Fitting a minibinder to a transglycosylase SLT domain

This site asks a binder to cover two tryptophans while satisfying the charged side chains and polar backbone around them. Burying an aromatic ring is usually rewarding, but burying a polar group without a partner is costly. The target is a transglycosylase SLT domain-containing protein from Burkholderiales, and the binder is a helical protein of 93 residues.

Target sequence: MKPLFLSSLLLSTMLMTSAPVVAFDLSNTPYHVVGTEKGLDPLLLYSVSLAESAFGSSEKGKIGPHAWTIRGNQAHYAASKEEAERTLRQYLDSGFNGVDVGLMQINVKWNGSRVSSPYELLDPMTNVRVAADVLNEAIASSPDDLILGIGRYHHWTEEARARNYGERVLAIYQNLKNLIKGEFR

Starting binder: SLEKEKLIKKLKKELKQIVREASPDGKVSKEDDELIDAMVKLLQVKASKLTIEKLKELIKDAKEIVRKYKADPEYDANDAFQEFHVKVRKKLQ

Folding the sequences together gives this model.
């Protein structure tokens, strides 16, 4: 199980208590572009990216998705794309392809065939685009139960894990919607 | 199509039978059921993009994967589902 539980809880608390947070605007981001292309709510895509790659300090009010995240046997939050490429290369050269890449933590072993090269997953637009296809597929598998559908982004076969993930993503999503609504009301 | 829906429904029954035959107590566990459901749901989602011939090939793959899952304690339900998912994507390319 990924150690996302603690990060998700901390992130949710921070988002609820921040005032005044930088105006939350997803226009001109991959989430907006891809959400429009794929028929997905950009805020939902962003919420998944927070569940997957949130990084930073809650004390400094700077937690967000991290584009240069490589997760193999441990998490690497690279300072640059070039550093992330070197880290990814080290995993792949060692024969370890069970590595998660980028904003949406795309697994190379299981989802690498969606791109021509695993290094393409470091591009934020490509990463979110692949993730949106995965998410749409998951949601379509459970049209009457959105929690389970979203949860299948993370885990298809174990329903309890899928529901736990879906609940976490929707909690992040609702917290962000409430924060945005409070800012403009 | 109706033909594809019939093939997928038949597969669900066949996968449960494979599991029962491979299980010491003749039962389908919760984990077994969850794997079978996930594989069937994936095919249902993708059915409109698959020819009958490709669907039949994936049905054979699904049975083989479930047999491997029951035979190898190191090959768990997530491994089985993910391998099947890769095979489905390859048939769509």
């Amino acid at each position: 199980m990924k150690p996302l539980f603690l990060s998700s809880l901390l992130l949710s608390t921070m988002l609820m208590t921040s005032a005044p947070v930088v105006a939350f605007d997803l226009s001109n981001t991959p989430y907006h572009v891809v959400g429009t292309e794929k028929g997905l709510d950009p805020l939902l895509l962003y919420s998944v990216s927070l569940a997957e790659s949130a990084f930073g300090s809650s004390e400094k009010g700077k937690i967000g998705p991290h584009a240069w995240t490589i997760r193999g046997n441990q998490a690497h939050y690279a300072a640059s794309k070039e550093e992330a490429e070197r880290t990814l290369r080290q995993y792949l050269d060692s024969g370890f392809n069970g590595v998660d890449v980028g904003l949406m933590q795309i697994n190379v072993k299981w989802n690498g065939s969606r791109v021509s090269s695993p290094y393409e997953l470091l591009d934020p637009m490509t990463n979110v685009r692949v993730a949106a296809d995965v998410l749409n597929e998951a949601i379509a598998s459970s049209p009457d139960d959105l929690i389970l559908g979203i949860g299948r982004y993370h885990h298809w076969t174990e329903e309890a894990r899928a529901r736990n993930y879906g609940e976490r993503v929707l909690a992040i999503y609702q917290n962000l919607k409430n924060l945005i609504k409070g800012e403009f009301r | 199509s109706l033909e594809k829906e019939k093939l997928i429904k038949k597969l669900k029954k066949e996968l449960k039978q494979i599991v029962r035959e491979a299980s010491p107590d003749g039962k389908v566990s919760k984990e077994d059921d969850e794997l079978i459901d996930a594989m069937v749901k994936l095919l249902q989602v993708k059915a409109s993009k698959l020819t009958i011939e490709k669907l039949k090939e994936l049905i054979k793959d699904a049975k083989e994967i479930v047999r491997k899952y029951k035979a190898d304690p190191e090959y768990d339900a997530n491994d089985a589902f993910q391998e099947f998912h890769v095979k489905v994507r390859k048939k769509l390319q």

Every structure and binding verdict here is a computed prediction, and none comes from an experiment.

On the target, Trp110 and Arg114 lie in one helical stretch, Glu137, Ala140 and Ser141 in another, and a loop from His155 to Glu158 runs between Arg152 and Glu159. The binder meets them with its second and fourth helices. Each candidate carries one or two swaps, always in the binder, and is compared with the running best, initially the starting design.

The first candidate is Arg89Lys, in helix 4. The arginine hydrogen-bonds to the target's Ser113 and Trp110 backbone, and lies against Arg114 despite their like charges. The calculation strongly disfavors the swap. No reliable binding pose emerges, suggesting that positive charge is not enough: lysine lacks the flat guanidinium group that can donate hydrogen bonds in several directions.

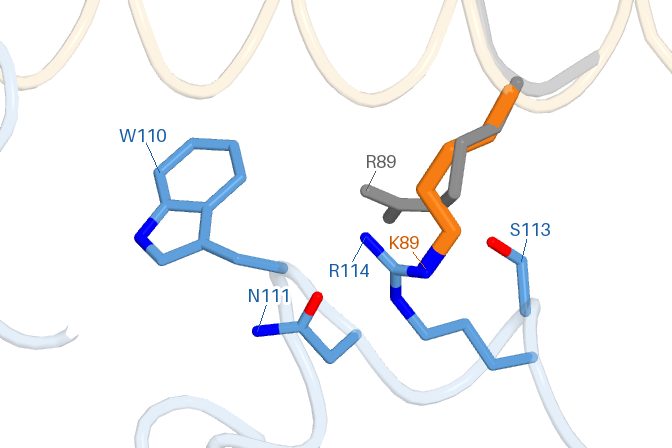
Arg89Lys laid onto the earlier pose near the target's Trp110, Ser113 and Arg114, with the old side chain gray, the new one orange and target residues blue. The close-ups each come from a single predicted structure, whose polar contacts are dashed; a bond that most other predictions lack is treated as absent in the text.

Leu42Tyr and His85Trp come together. Leu42, in helix 2, rests on the target's Trp156, while His85, in helix 4, hydrogen-bonds to its Glu137. This pair is heavily disfavored. The complex cannot be modelled with confidence; either larger ring might crowd the interface, and their effects cannot be separated.

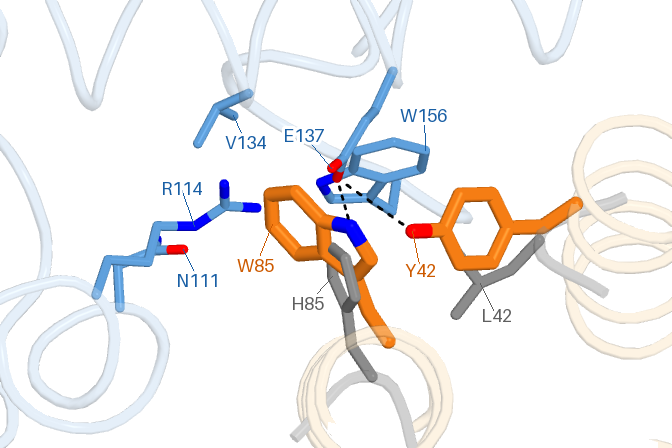
Leu42Tyr and His85Trp with the target's Arg114, Glu137 and Trp156.

Another candidate combines Lys6Arg and Asn78Glu. Lys6, in helix 1, has no lasting contact with the target, and Asn78, in helix 4, leans on the target's His155. The calculation favors the pair, which becomes the running best. Glu78 touches His155 and Trp156 and hydrogen-bonds to the backbone of Trp156 and Thr157, as well as the Thr157 side chain. The binder's Ala77 also reaches Thr157, although Leu42 loses Trp156. Since Arg6 stays clear of the target, the glutamate's grip on the loop is the likelier cause, though it is not tested alone.

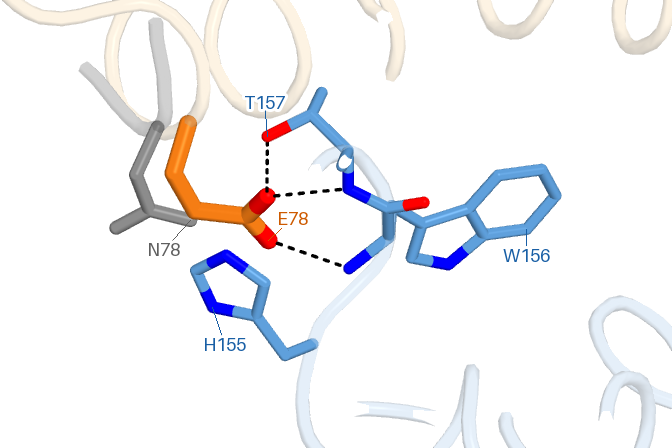
Asn78Glu with the target's His155, Trp156 and Thr157.

Glu78Thr then replaces that loop-binding glutamate with a small hydroxyl-bearing residue. It is strongly disfavored by the calculation. No dependable pose is found, probably because threonine is too short to reach the same hydrogen-bond donors.

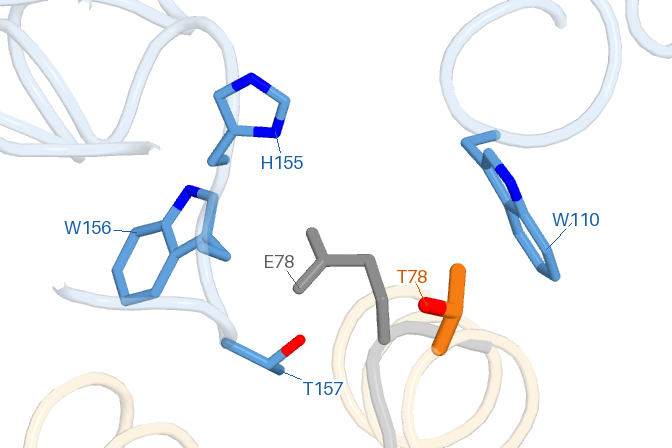
Glu78Thr with the target's Trp110 and His155 to Thr157.

Val86Asn alters a helix 4 residue that sits against the target's Trp110. The result is sharply disfavored. Asn86 makes a hydrogen bond to the Trp110 backbone, but the binder's Lys41, Val45 and Ala77 lose their contacts with Ser141, Ala140 and Thr157, respectively. The new bond apparently cannot repay the loss of nonpolar packing.

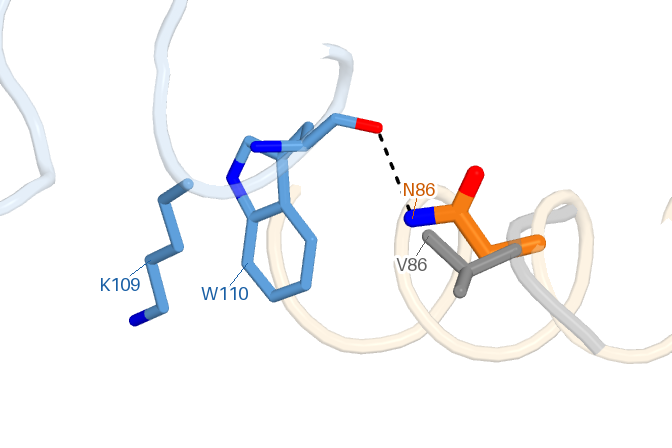
Val86Asn with the target's Lys109 and Trp110.

Asp79Glu lengthens another helix 4 side chain touching the target's Trp110. The calculation strongly favors it, and it joins the running best. Glu79 still rests on Trp110. Farther away, the binder's Glu34 now touches the target's Glu159, while the binder's Asp37 sits near Glu159 and forms the salt bridge to Arg152 also seen at the start. Glutamate suits helices better than aspartate and may help seat the binder, but the local contacts do not explain so large a gain.

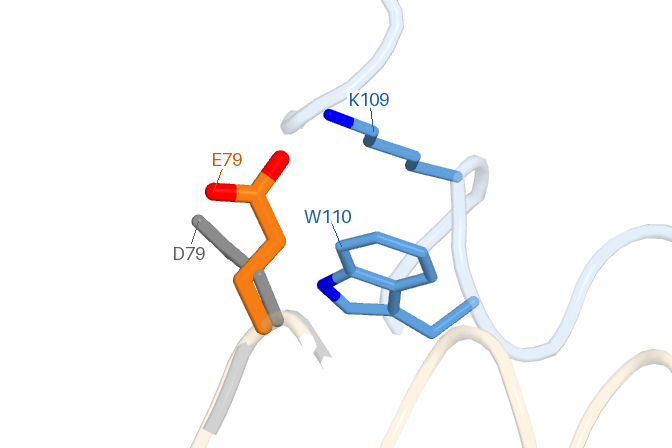
Asp79Glu with the target's Lys109 and Trp110.

Val86Leu puts a larger nonpolar residue in place of the valine on the target's Trp110. The calculation is indifferent, so valine stays. Leu86 only grazes Lys109, Trp110 and Ser113. Taken with the asparagine result, this suggests that nonpolar character matters more here than exact shape.

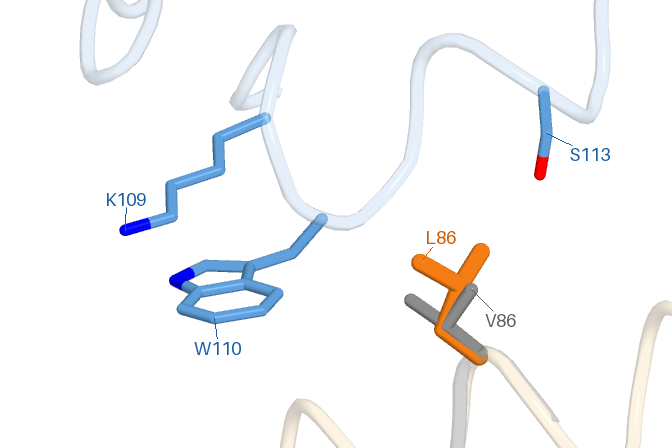
Val86Leu with the target's Lys109, Trp110 and Ser113.

Glu78Arg reverses the charge of the residue hydrogen-bonded to the target's Trp156 and Thr157. This candidate is strongly disfavored. It yields no trustworthy pose. Arginine has length, but it donates hydrogen bonds where the loop appears to want an acceptor.

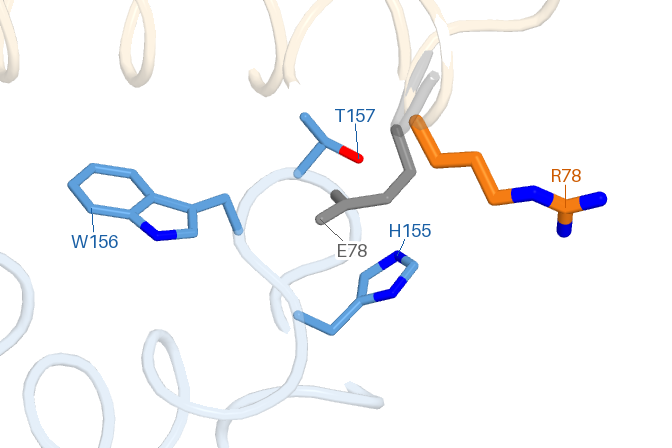
Glu78Arg laid onto the earlier pose beside the target's His155, Trp156 and Thr157.

Next door, Ala77Val enlarges the methyl group touching the target's Thr157. The calculation heavily disfavors the change. Its binding pose is left uncertain, perhaps because branched valine crowds the loop or sits less comfortably in the helix.

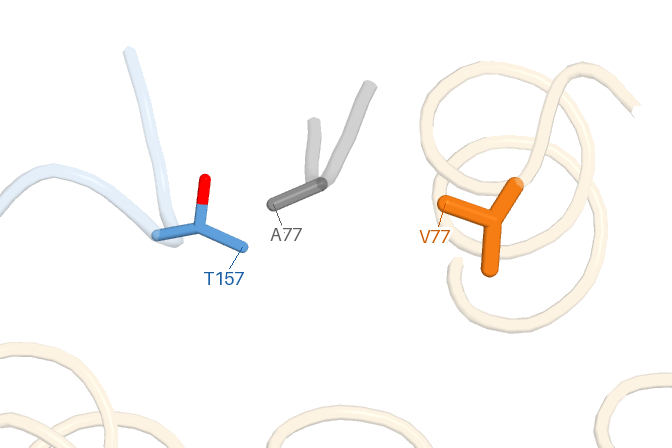
Ala77Val laid onto the earlier pose beside the target's Thr157.

Lys46Phe is paired with Leu58Ala. Lys46, in helix 2, lies against the target's Glu137 and forms a salt bridge with it; Leu58, in helix 3, has no persistent target contact. The pair is favored by the calculation and carried forward. Phe46 keeps the packing against Glu137 without the salt bridge, and Ala58 remains away from the target. An exposed salt bridge may be worth less than a ring covering the glutamate's carbon chain, but an effect of Ala58 on the fold cannot be excluded.

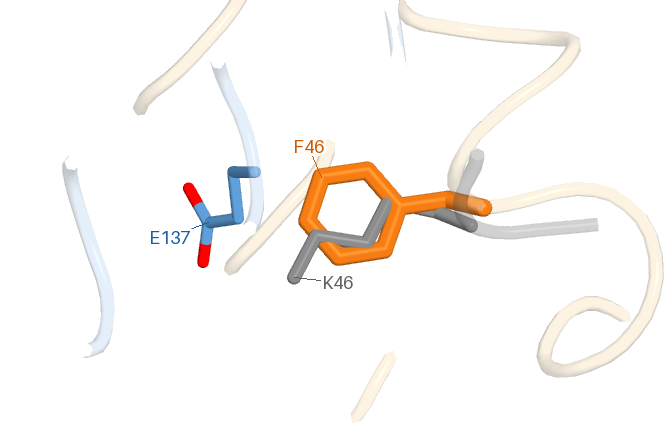
Lys46Phe with the target's Glu137.

Lys41Pro and Gln82Asp change both contacting helices, where Lys41 touches the target's Ser141 and Gln82 its Trp110. Together they are strongly disfavored. Both contacts survive, and Asp82 adds a hydrogen bond to Trp110. However, the binder's Asp37 trades its Arg152 salt bridge for a backbone hydrogen bond, and both it and Glu34 move away from the target's Glu159. Proline may distort helix 2, though the aspartate could share responsibility.

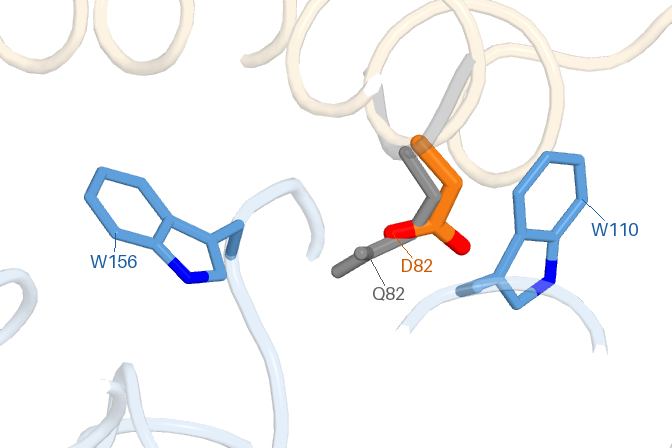
Gln82Asp with the target's Trp110 and Trp156.

Leu35Tyr and Asp37Glu both fall in helix 2. Leu35 touches the target's Thr157, and Asp37 pairs with its Arg152, close to Glu159. The calculation strongly disfavors this combination. Tyr35 still meets Thr157, but Glu37 holds no steady contact. Losing the salt bridge is a plausible cause, as is the tyrosine's bulk.

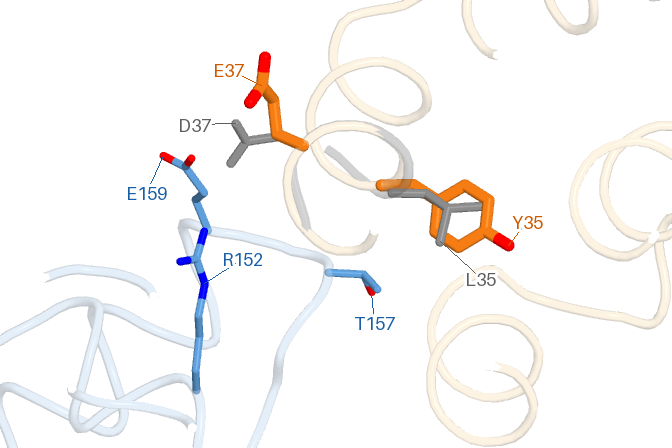
Leu35Tyr and Asp37Glu with the target's Arg152, Thr157 and Glu159.

Ile59Met and Tyr69Trp replace helix 3 residues that make no regular contact with the target. The candidate is neither favored nor disfavored, and the running best stands. The new side chains also stay off the interface, which probably explains the tie, although the binder's Glu34 slips off the target's Glu159.

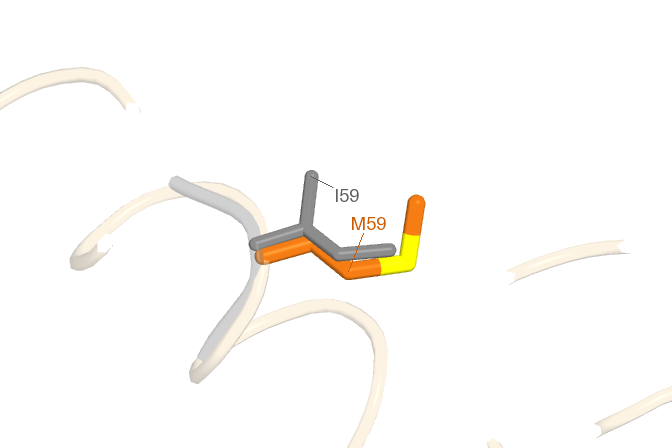
Ile59Met, with no target residue close enough to be drawn.

Arg89Pro exchanges the arginine that engages the target's Trp110, Ser113 and Arg114. It is disfavored by a wide margin. Pro89 merely brushes Arg114; elsewhere the binder's His85 gains contact with Trp156 and its Glu34 leaves Glu159. As with lysine, the missing guanidinium is a likely reason, and proline may also bend the helix.

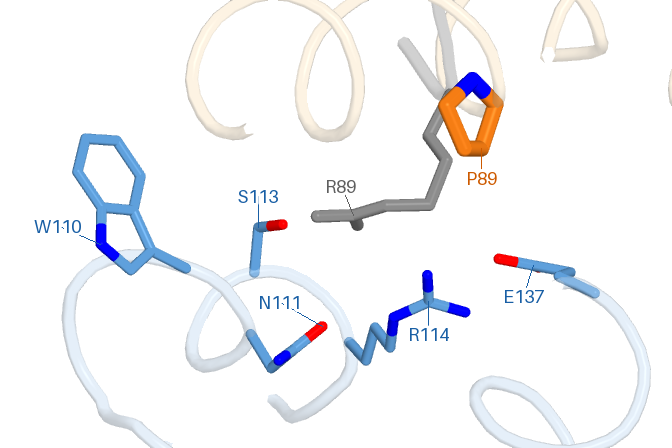
Arg89Pro with the target's Trp110, Ser113, Arg114 and Glu137.

Glu34Lys flips the charge of a helix 2 residue lying against the target's Glu159, another acid. The calculation disfavors it. Lys34 hardly reaches Thr157 or Glu159 and forms no salt bridge. The binder's Asp37 moves away from Glu159, and its Glu78 adds a hydrogen bond to His155. Removing an apparent repulsion thus brings no predicted benefit, and the contacts do not clearly say why.

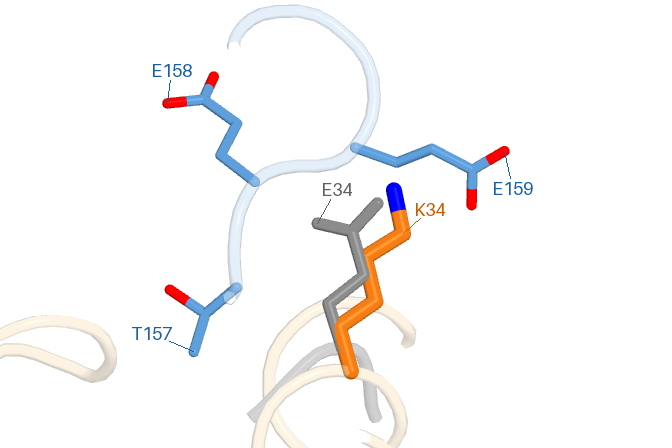
Glu34Lys with the target's Thr157, Glu158 and Glu159.

Phe46Lys and Glu78Asp replace the ring on the target's Glu137 and the glutamate bonded to its loop. This pairing is disfavored. Lys46 restores the Glu137 salt bridge, but Asp78 only touches His155, and the binder's Ala77 loses Thr157. Like the original asparagine, aspartate seems too short for the loop's hydrogen bonds, although losing the phenylalanine may contribute too.

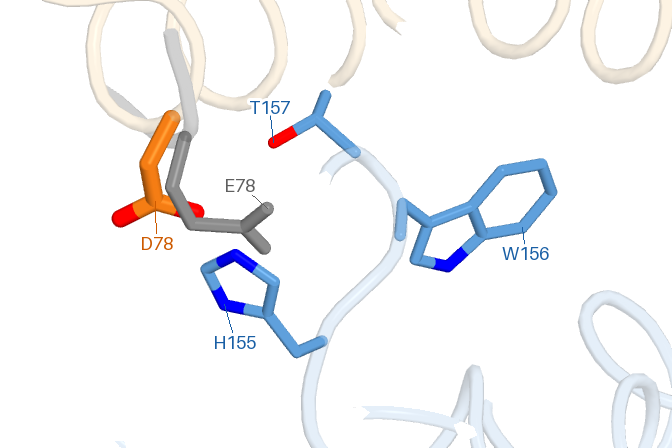
Glu78Asp with the target's His155, Trp156 and Thr157.

Lys41Trp places a large ring where lysine rests on the target's Ser141. The calculation strongly disfavors the swap. Trp41 touches both Ser141 and Trp156, and the binder's Arg89 gains a salt bridge to Glu137. Yet the binder's Asp37 loses Arg152, and it and Glu34 withdraw from Glu159. The same contacts disappear in the candidate containing Pro41, suggesting that changes here can unseat this end of helix 2.

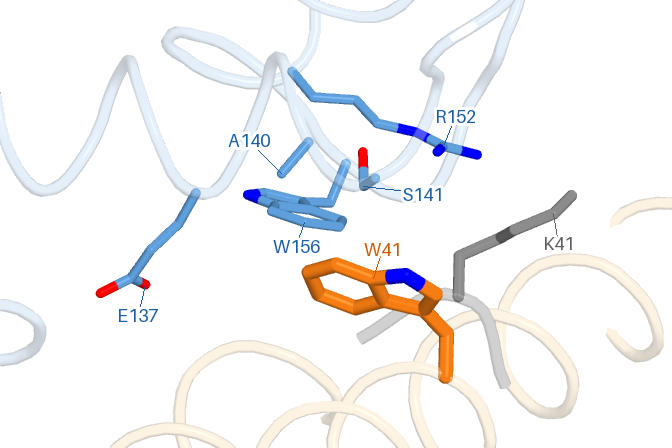
Lys41Trp with the target's Glu137, Ser141, Arg152 and Trp156.

The best design overall carries Lys6Arg, Lys46Phe, Leu58Ala, Asn78Glu and Asp79Glu. The calculation strongly favors it over the start and models its interface with confidence.

Final binder: SLEKERLIKKLKKELKQIVREASPDGKVSKEDDELIDAMVKLLQVFASKLTIEKLKEAIKDAKEIVRKYKADPEYDAEEAFQEFHVKVRKKLQ

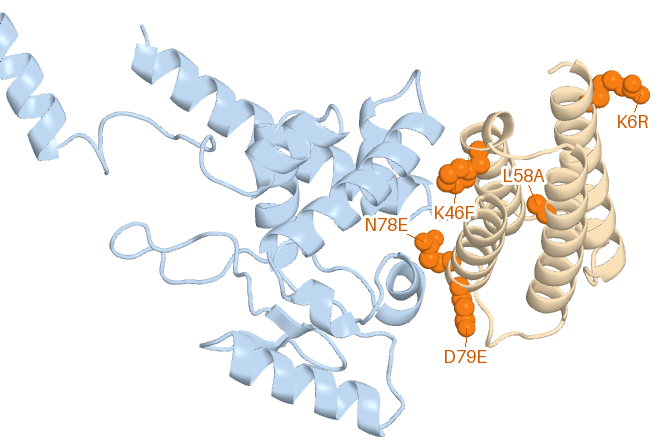
The final complex, with the target pale blue, the binder pale orange and side chains that differ from the start shown as orange spheres.

For this target, the predictions favor a helix 4 with two polar anchors: Glu78, long enough to accept hydrogen bonds from the target's Trp156 and Thr157, and Arg89, bonding to its Ser113 and Trp110 backbone. They also favor a small alanine at binder position 77, glutamate over aspartate at 79, and valine or leucine at 86. The binder's Phe81, Gln82 and His85 complete this face, though none is tested alone.

On helix 2, the preferred design keeps Glu34 and Lys41, pairs Asp37 with the target's Arg152, covers Trp156 with Ala38 and Leu42, and sets Val45 on Ala140 and Ser141. Phe46 against Glu137 is supported only alongside another swap. The predictions argue against shortening or reversing the acid at 78, replacing Arg89, adding bulk at 41 or 77, and putting proline in the contacting helices. A new hydrogen bond or salt bridge is no assurance of better predicted binding when existing contacts are lost to make it.